Interviewer: The target is acyl carrier protein from Stutzerimonas: MDQAQIRHIALDALQHIAPEIDMETLRPDRLLRDEVDLDSMDWLRYIAALHQQLGVNIPEADYQLLTSIDAVVAYLHDRLQEQPRIGG

The starting nanobody, numbered sequentially along its chain, is: EVQLVESGGGLVQPGGSLRLSCAASGFTISDYSMSWVRQAPGKGLEWIGRIKKWGVIRYNPSLQSLVTISRDNSKNTLYLQMNSLRAEDTATYYCARLDDIIHISDVYWGQGTTVTVSS

Backbone model:
């Protein structure tokens, strides 16, 4: 799965969690906490949605890495490449 | 020290109205998502709704017509207006502070205020 596909899934999941977000103005390289108003309840729902759609279990120790949309996409891409059969 | 103190509970007749307050200290409420939750005797927690940092309010759909959440940032206080109260609304009501980061273990709770709806 390439990063463009992962990005589409990550943005769709985010919009479902918080429909008020204007995805056209969201800056993917900026801190998410400055771009969107998500609380910890929203974040848990978002993590669960990513797990459901991509099969990536994100351990709590890694939550702090999910700082921007670009960071989320990169994290998920790296985790999907770590699956044993796929290599990288 | 972060503290949340709920008040305004008490005995109210069915069909009545009540406004609960949650006075916050140790932080600014407009910097956080704030939530109301209740627990009826012998039951689990029921989420009522929340007001997010930038002002979007979300309600439990089953309660949306009966409750209104607001805040007064100058008083650092969260409010829950409840109308058309029923015996089933008898519960302890809590306010909670949620963070805007992915550290869910940092939810702060008040001690609660008890509402009894009875004739």
């Amino acid at each position: 799965m390439d990063q463009a596909q992962i990005r589409h899934i990550a943005l769709d999941a985010l919009q479902h969690i918080a429909p008020e977000i204007d995805m056209e103005t969201l800056r993917p390289d900026r801190l998410l906490r400055d771009e969107v108003d998500l609380d910890s309840m929203d974040w848990l729902r978002y993590i669960a949605a990513l797990h459901q759609q991509l099969g990536v279990n994100i351990p709590e120790a890694d939550y702090q890495l999910l700082t921007s949309i670009d960071a989320v996409v990169a994290y998920l891409h790296d985790r999907l490449q770590e699956q044993p059969r796929i290599g990288g | 020290e972060v503290q949340l103190v709920e008040s305004g509970g008490g005995l109210v007749q069915p069909g009545g109205s009540l406004r609960l307050s949650c006075a916050a200290s140790g932080f600014t409420i407009s910097d956080y998502s704030m939530s109301w939750v209740r627990q009826a005797p012998g039951k689990g927690l029921e989420w009522i709704g929340r007001i997010k940092k930038w002002g979007v309010i979300r309600y439990n759909p089953s309660l949306q017509s009966l409750v209104t959440i607001s805040r007064d940032n100058s008083k650092n206080t969260l409010y829950l207006q409840m109308n058309s109260l029923r015996a089933e609304d008898t519960a302890t009501y809590y306010c909670a502070r949620l963070d805007d980061i992915i550290h869910i273990s940092d939810v702060y709770w008040g001690q609660g205020t008890t509402v009894t709806v009875s004739s």

Designer: Every structure and binding outcome here comes from prediction, not measurement.

Interviewer: Does p.Ile101Pro, in the binder's CDR3, leave binding intact?

Designer: Yes, and it improves predicted binding. Ile101 only grazes target Arg33 and Trp43, whereas proline rests against target Asp39 and Trp43. Its compact ring may suit the loop in this setting. This variant becomes the reference.

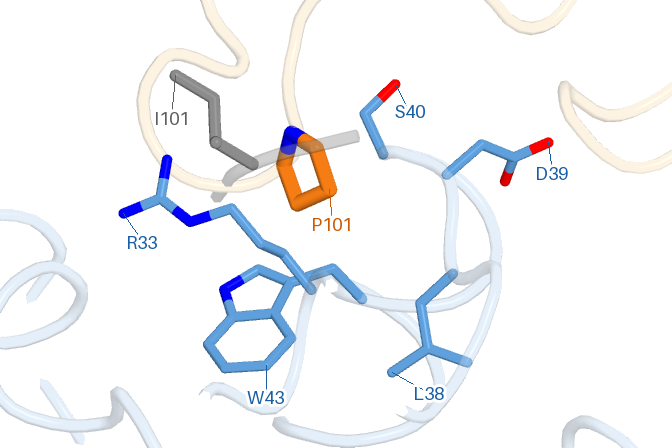
The p.Ile101Pro site, with the old side chain gray, the new one orange, and target residues, including Asp39 and Trp43, blue. These views use one predicted model apiece and draw its polar contacts as dashes; the discussion ignores those that don't recur across predictions.

Interviewer: Does p.Lys53Arg + p.Arg58Met + p.Ile102Tyr leave binding unchanged?

Designer: No, predicted binding goes up. In CDR2, Arg53 keeps lysine's contacts with target Asp37, adding a salt bridge to it and hydrogen bonds to the target backbone at Arg33 and Val36. Met58 gives up a salt bridge to target Glu20. In CDR3, Tyr102 trades target Gln64 for packing against Tyr63 and a hydrogen bond to the Leu66 backbone. All three changes enter the reference, though none can be credited alone.

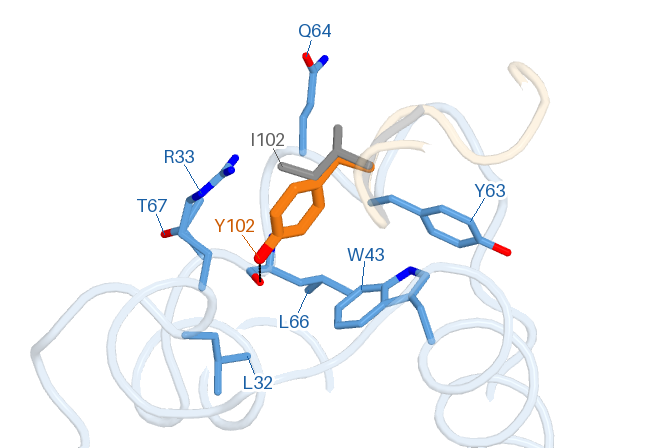
The p.Ile102Tyr change beside target Tyr63, Gln64 and Leu66.

Interviewer: Can you tell me whether p.Arg50Trp, in CDR2, damages the interface?

Designer: Yes, predicted binding suffers badly. Arg50 lies against target Asp39 and Met41 and forms salt bridges with Asp39 and Asp42. Tryptophan yields no reliable pose, plausibly because a bulky neutral ring cannot pair with those carboxylates.

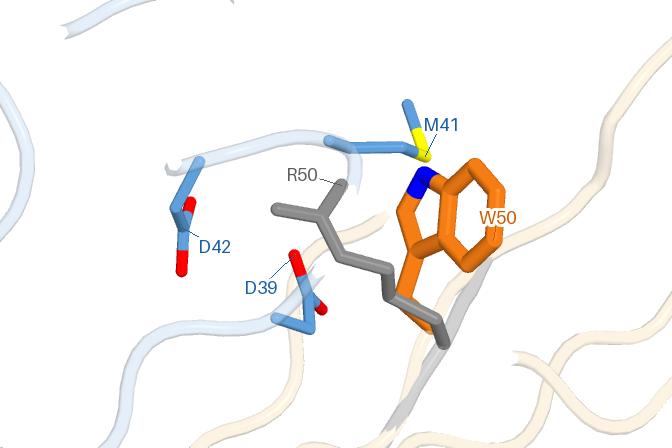
The p.Arg50Trp variant laid onto the reference pose, with target Asp39, Met41 and Asp42.

Interviewer: Would p.Val56His, also in CDR2, strengthen the grip?

Designer: No, modelled binding stays roughly where it is. Histidine leans on target Glu20 just as valine does. Binder Lys52 gains some packing and Arg50 loses some, with no clear net effect. The reference keeps valine.

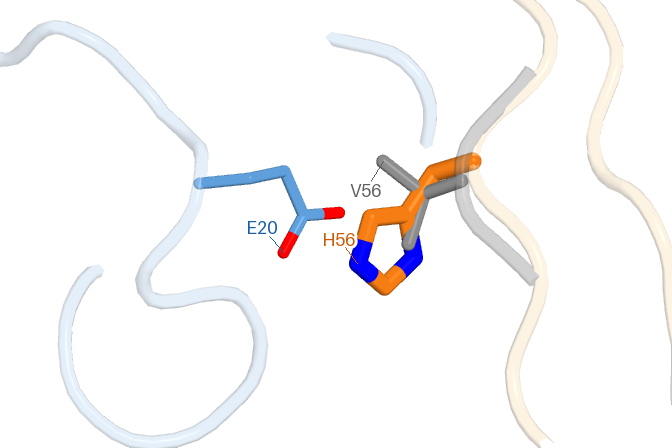
The p.Val56His change beside target Glu20.

Interviewer: Does the neighbouring p.Gly55His leave binding intact?

Designer: No, it impairs predicted binding. Either residue merely brushes target Asp37, so the contacts don't explain the loss. Perhaps the loop needs a backbone shape that glycine adopts more easily.

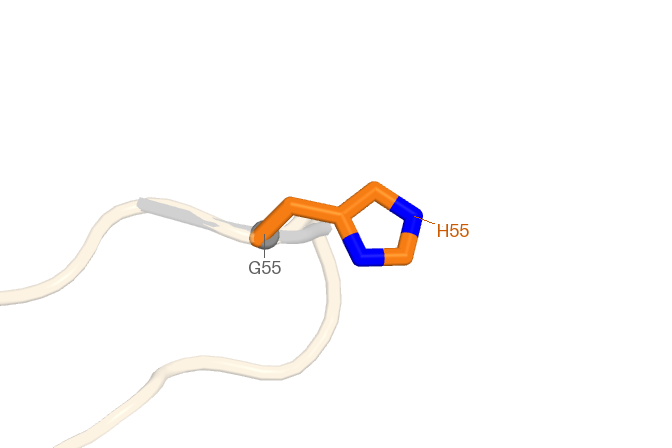
The p.Gly55His change, with no target residue near enough to draw.

Interviewer: Does p.Lys52Arg, in CDR2, leave binding unchanged?

Designer: No, computed binding goes down. Arginine retains lysine's salt bridges to target Glu20 and Asp42 and its hydrogen bond to the Asp37 backbone. Some new packing appears, but binder Arg50 stops packing against target Asp39 and Met41. The larger charged group may crowd this acidic patch.

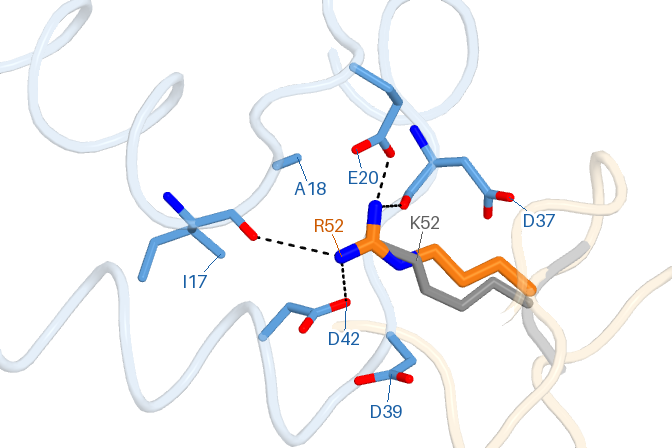
The p.Lys52Arg change among target Glu20, Asp37 and Asp42.

Interviewer: Would you expect p.Arg53Lys + p.Trp54Ser + p.Tyr102Ile to damage the interface?

Designer: Yes, binding is predicted to suffer severely, and no trustworthy pose emerges. In the reference, CDR2's Trp54 lies along the target from Asp34 to Asp37. Removing that ring together with the hydrogen-bonding side chains of binder Arg53 and Tyr102 probably strips too much support, though the blame can't be divided.

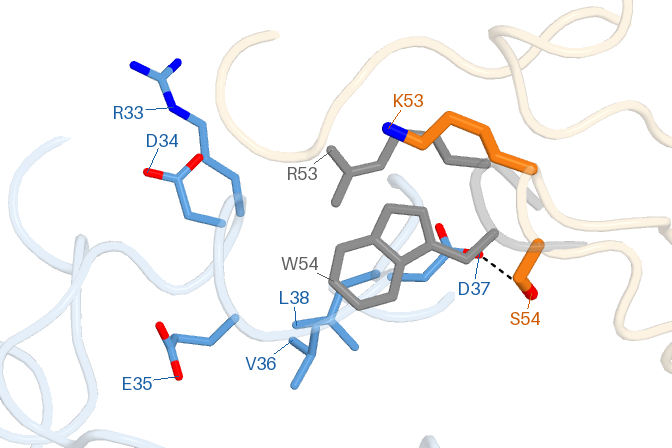
The p.Arg53Lys + p.Trp54Ser changes beside target Arg33 through Leu38.

Interviewer: Would going back with p.Pro101Ile strengthen the grip?

Designer: No, predicted binding stays about level. Proline touches target Leu38, Asp39 and Trp43, while isoleucine now reaches Leu32, Leu38 and Trp43. Either nonpolar residue seems to serve, so proline's earlier advantage apparently depends on the surrounding sequence. Proline stays.

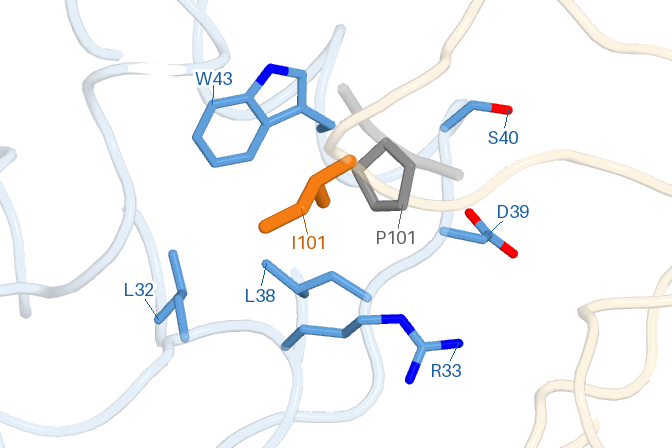
The p.Pro101Ile change near target Leu32, Leu38 and Trp43.

Interviewer: Does p.Trp54Arg leave binding intact?

Designer: No, it impairs modelled binding. Arginine holds on to target Asp37 and hydrogen-bonds to the Asp34 backbone, but loses tryptophan's packing against Asp34, Glu35 and Val36. Binder Asp100 also loses its salt bridge to target Arg33. Acidic as this stretch is, a broad ring seems to suit it better than another positive charge.

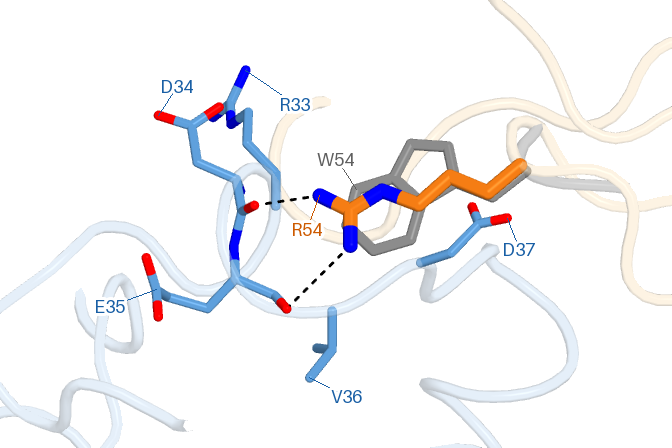
The p.Trp54Arg change along target Arg33 through Asp37.

Interviewer: Does p.Ile104Val, in CDR3, leave binding unchanged?

Designer: Yes, essentially unchanged in the prediction. The shorter valine still meets target Ser40 and Leu44 but no longer reaches Tyr63, suggesting that contact is dispensable. The reference retains isoleucine.

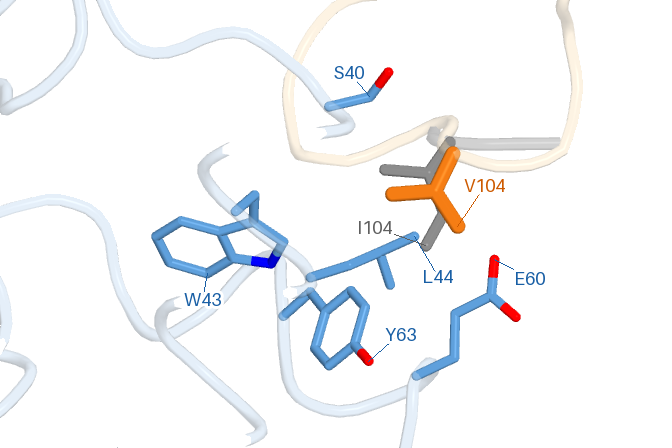
The p.Ile104Val change near target Ser40, Leu44 and Tyr63.

Interviewer: Can you say whether p.Lys52Asn + p.Trp54Tyr + p.Ile104Tyr damages the interface?

Designer: Yes, predicted binding suffers greatly, leaving no dependable pose. Asparagine lacks the charge that pairs Lys52 with target Glu20 and Asp42, binder position 54 gets a smaller ring, and position 104 gains bulk near target Leu44. Any of these could contribute.

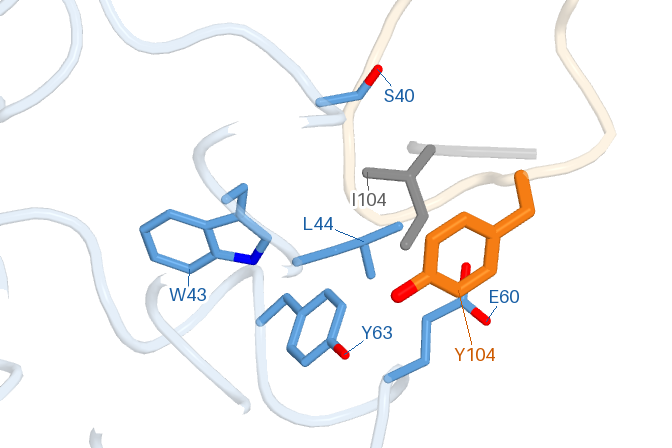
The p.Ile104Tyr change, with the variant laid onto the reference pose near target Ser40, Leu44 and Tyr63.

Interviewer: Would p.Val56Ile tighten the binder's hold?

Designer: No, computed binding stays much the same. Isoleucine sits against target Glu20, as valine and histidine do, so this position appears tolerant. Valine remains.

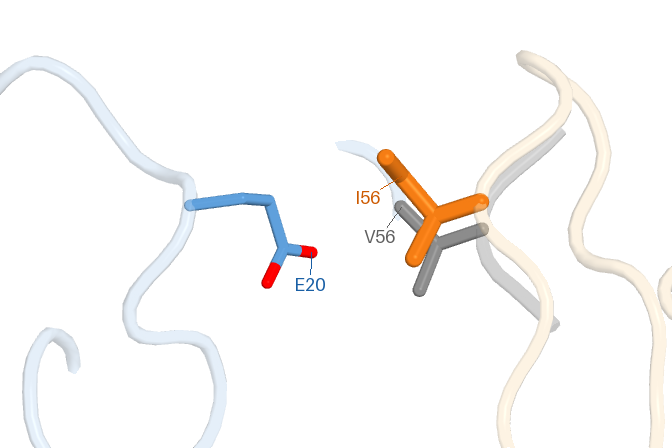
The p.Val56Ile change next to target Glu20.

Interviewer: Does p.Trp54Ser + p.Asp99Gly + p.Tyr102Gly leave binding intact?

Designer: No, it impairs predicted binding. Ser54 hydrogen-bonds to target Asp37 but abandons Asp34 through Val36. Gly102 scarcely reaches target Tyr63 and loses the bond to Leu66. Gly99, in CDR3, gains backbone hydrogen bonds to target Ser40, which aspartate only skims. Losing the aromatic side chains seems to outweigh any gain.

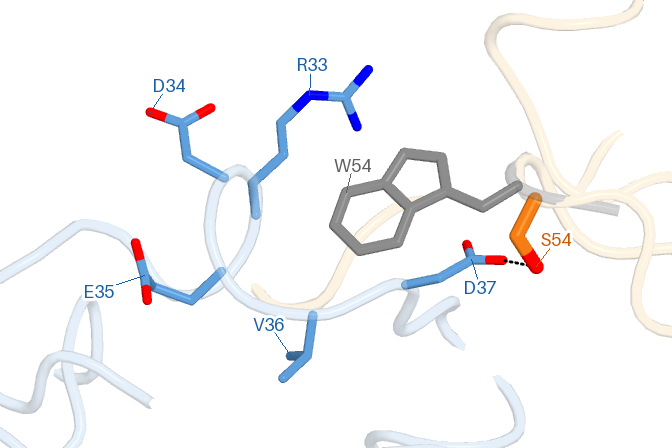
The p.Trp54Ser change alongside target Arg33 through Asp37.

Interviewer: Does p.Ser33Val + p.Trp54Gly + p.Tyr102Phe leave binding unchanged?

Designer: No, modelled binding drops sharply, with no convincing pose. The variant removes the Trp54 ring and the hydroxyls of Ser33, in CDR1, and Tyr102, residues that hydrogen-bond to target Asp39 and Leu66 respectively. The losses may compound, but their shares are unknown.

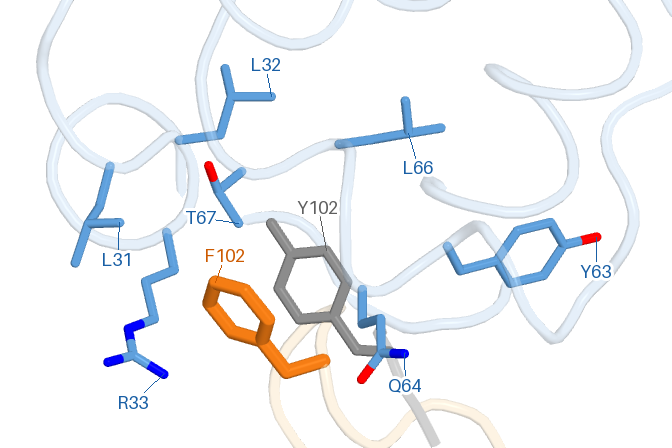
The p.Tyr102Phe change near target Tyr63, Gln64 and Leu66.

Interviewer: Could you tell me whether p.Ser33Thr damages the interface?

Designer: Yes, binding is expected to suffer. Threonine preserves serine's hydrogen bond and packing with target Asp39, but binder Arg50 loses packing against target Asp39 and Met41. The added methyl may crowd the site. However, p.Val56His loses the same packing at no clear cost, so that explanation is incomplete.

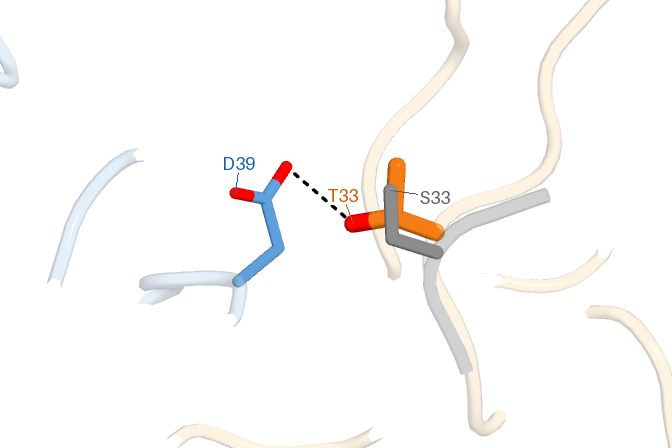
The p.Ser33Thr change beside target Asp39.

Interviewer: Would p.Asp99Gly alone strengthen the grip?

Designer: Yes, it greatly strengthens predicted binding. Aspartate makes only glancing contact with target Ser40, whereas glycine's backbone hydrogen-bonds to that serine, including to its backbone. Dropping the side chain probably lets the loop settle closer, and it removes a negative charge facing an acidic target. This becomes the reference. The same change appears earlier in a losing combination, showing how companions can mask a benefit.

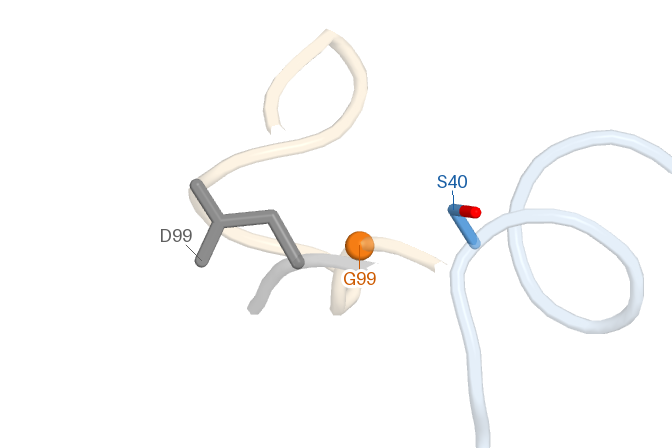
The p.Asp99Gly change beside target Ser40.

Interviewer: Does p.Leu98Ile + p.Gly99Asp + p.Pro101Glu, all in CDR3, leave binding intact?

Designer: No, it severely impairs predicted binding. Ile98 loses leucine's packing against target Met41, Asp99 forfeits the bonds to target Ser40, and Glu101 leaves target Leu38 and Trp43. Undoing the glycine probably accounts for part of the loss, and glutamate seems ill suited to that nonpolar patch.

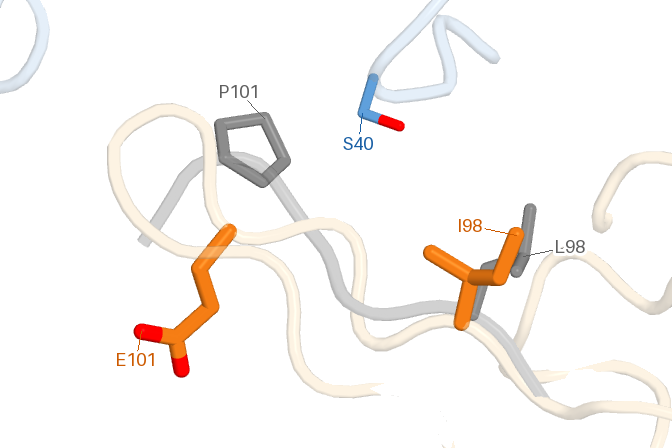
The p.Leu98Ile + p.Pro101Glu changes near target Ser40, with the old binder laid onto the new pose.

Interviewer: Does p.Ser33Asp leave binding unchanged?

Designer: No, computed binding falls steeply, and no credible pose remains. Serine hydrogen-bonds to target Asp39, so aspartate would put one carboxylate against another. Repulsion is the likely cause, perhaps with crowding, since threonine also fares worse than serine.

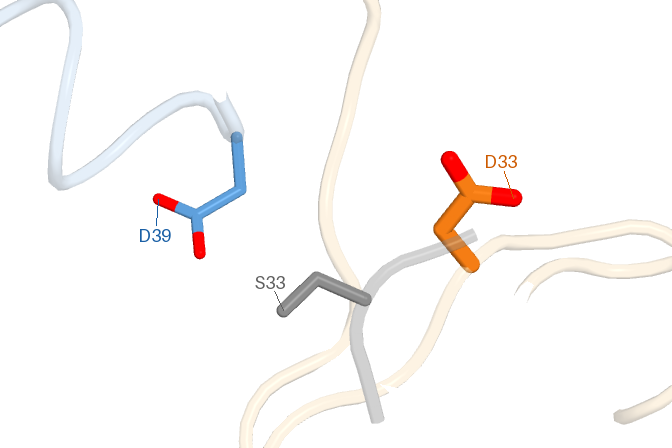
The p.Ser33Asp change with target Asp39.

Interviewer: Which design ranks best overall?

Designer: The one carrying p.Lys53Arg + p.Arg58Met + p.Asp99Gly + p.Ile101Pro + p.Ile102Tyr. It is predicted to bind far better than the start, with a confidently modelled interface.

Its sequence is: EVQLVESGGGLVQPGGSLRLSCAASGFTISDYSMSWVRQAPGKGLEWIGRIKRWGVIMYNPSLQSLVTISRDNSKNTLYLQMNSLRAEDTATYYCARLGDPYHISDVYWGQGTTVTVSS

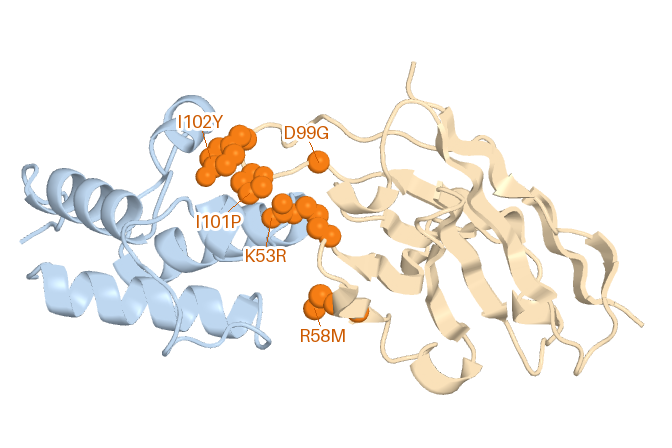
The whole final complex, with the target pale blue, the binder pale orange, and side chains differing from the start as orange spheres.

Interviewer: What does this target want from a binder?

Designer: The predictions favor positive charges placed precisely against its acidic surface: binder Arg50 at target Asp39 and Asp42, Lys52 at target Glu20 and Asp42, and Arg53 at target Asp37. They also favor a small hydroxyl at binder position 33, tryptophan's broad ring at 54, glycine at 55, and especially glycine at 99, whose backbone meets target Ser40.

The rest of the CDR3 contact is largely nonpolar. Leu98 covers target Met41, Pro101 covers target Leu38 and Trp43, and Tyr102 lies against target Tyr63 while bonding to the Leu66 backbone. Evidence for binder Arg53, Leu98 and Tyr102 comes only from combined changes. There is latitude at binder position 56, and isoleucine at 101 or valine at 104 is tolerated.

The predictions argue against acidic side chains at binder positions 33 and 99, and probably 101, against tryptophan at 50, and against giving up the ring at 54. Even modest enlargements at 33 or 52 weaken modelled binding, so fit appears to matter alongside charge.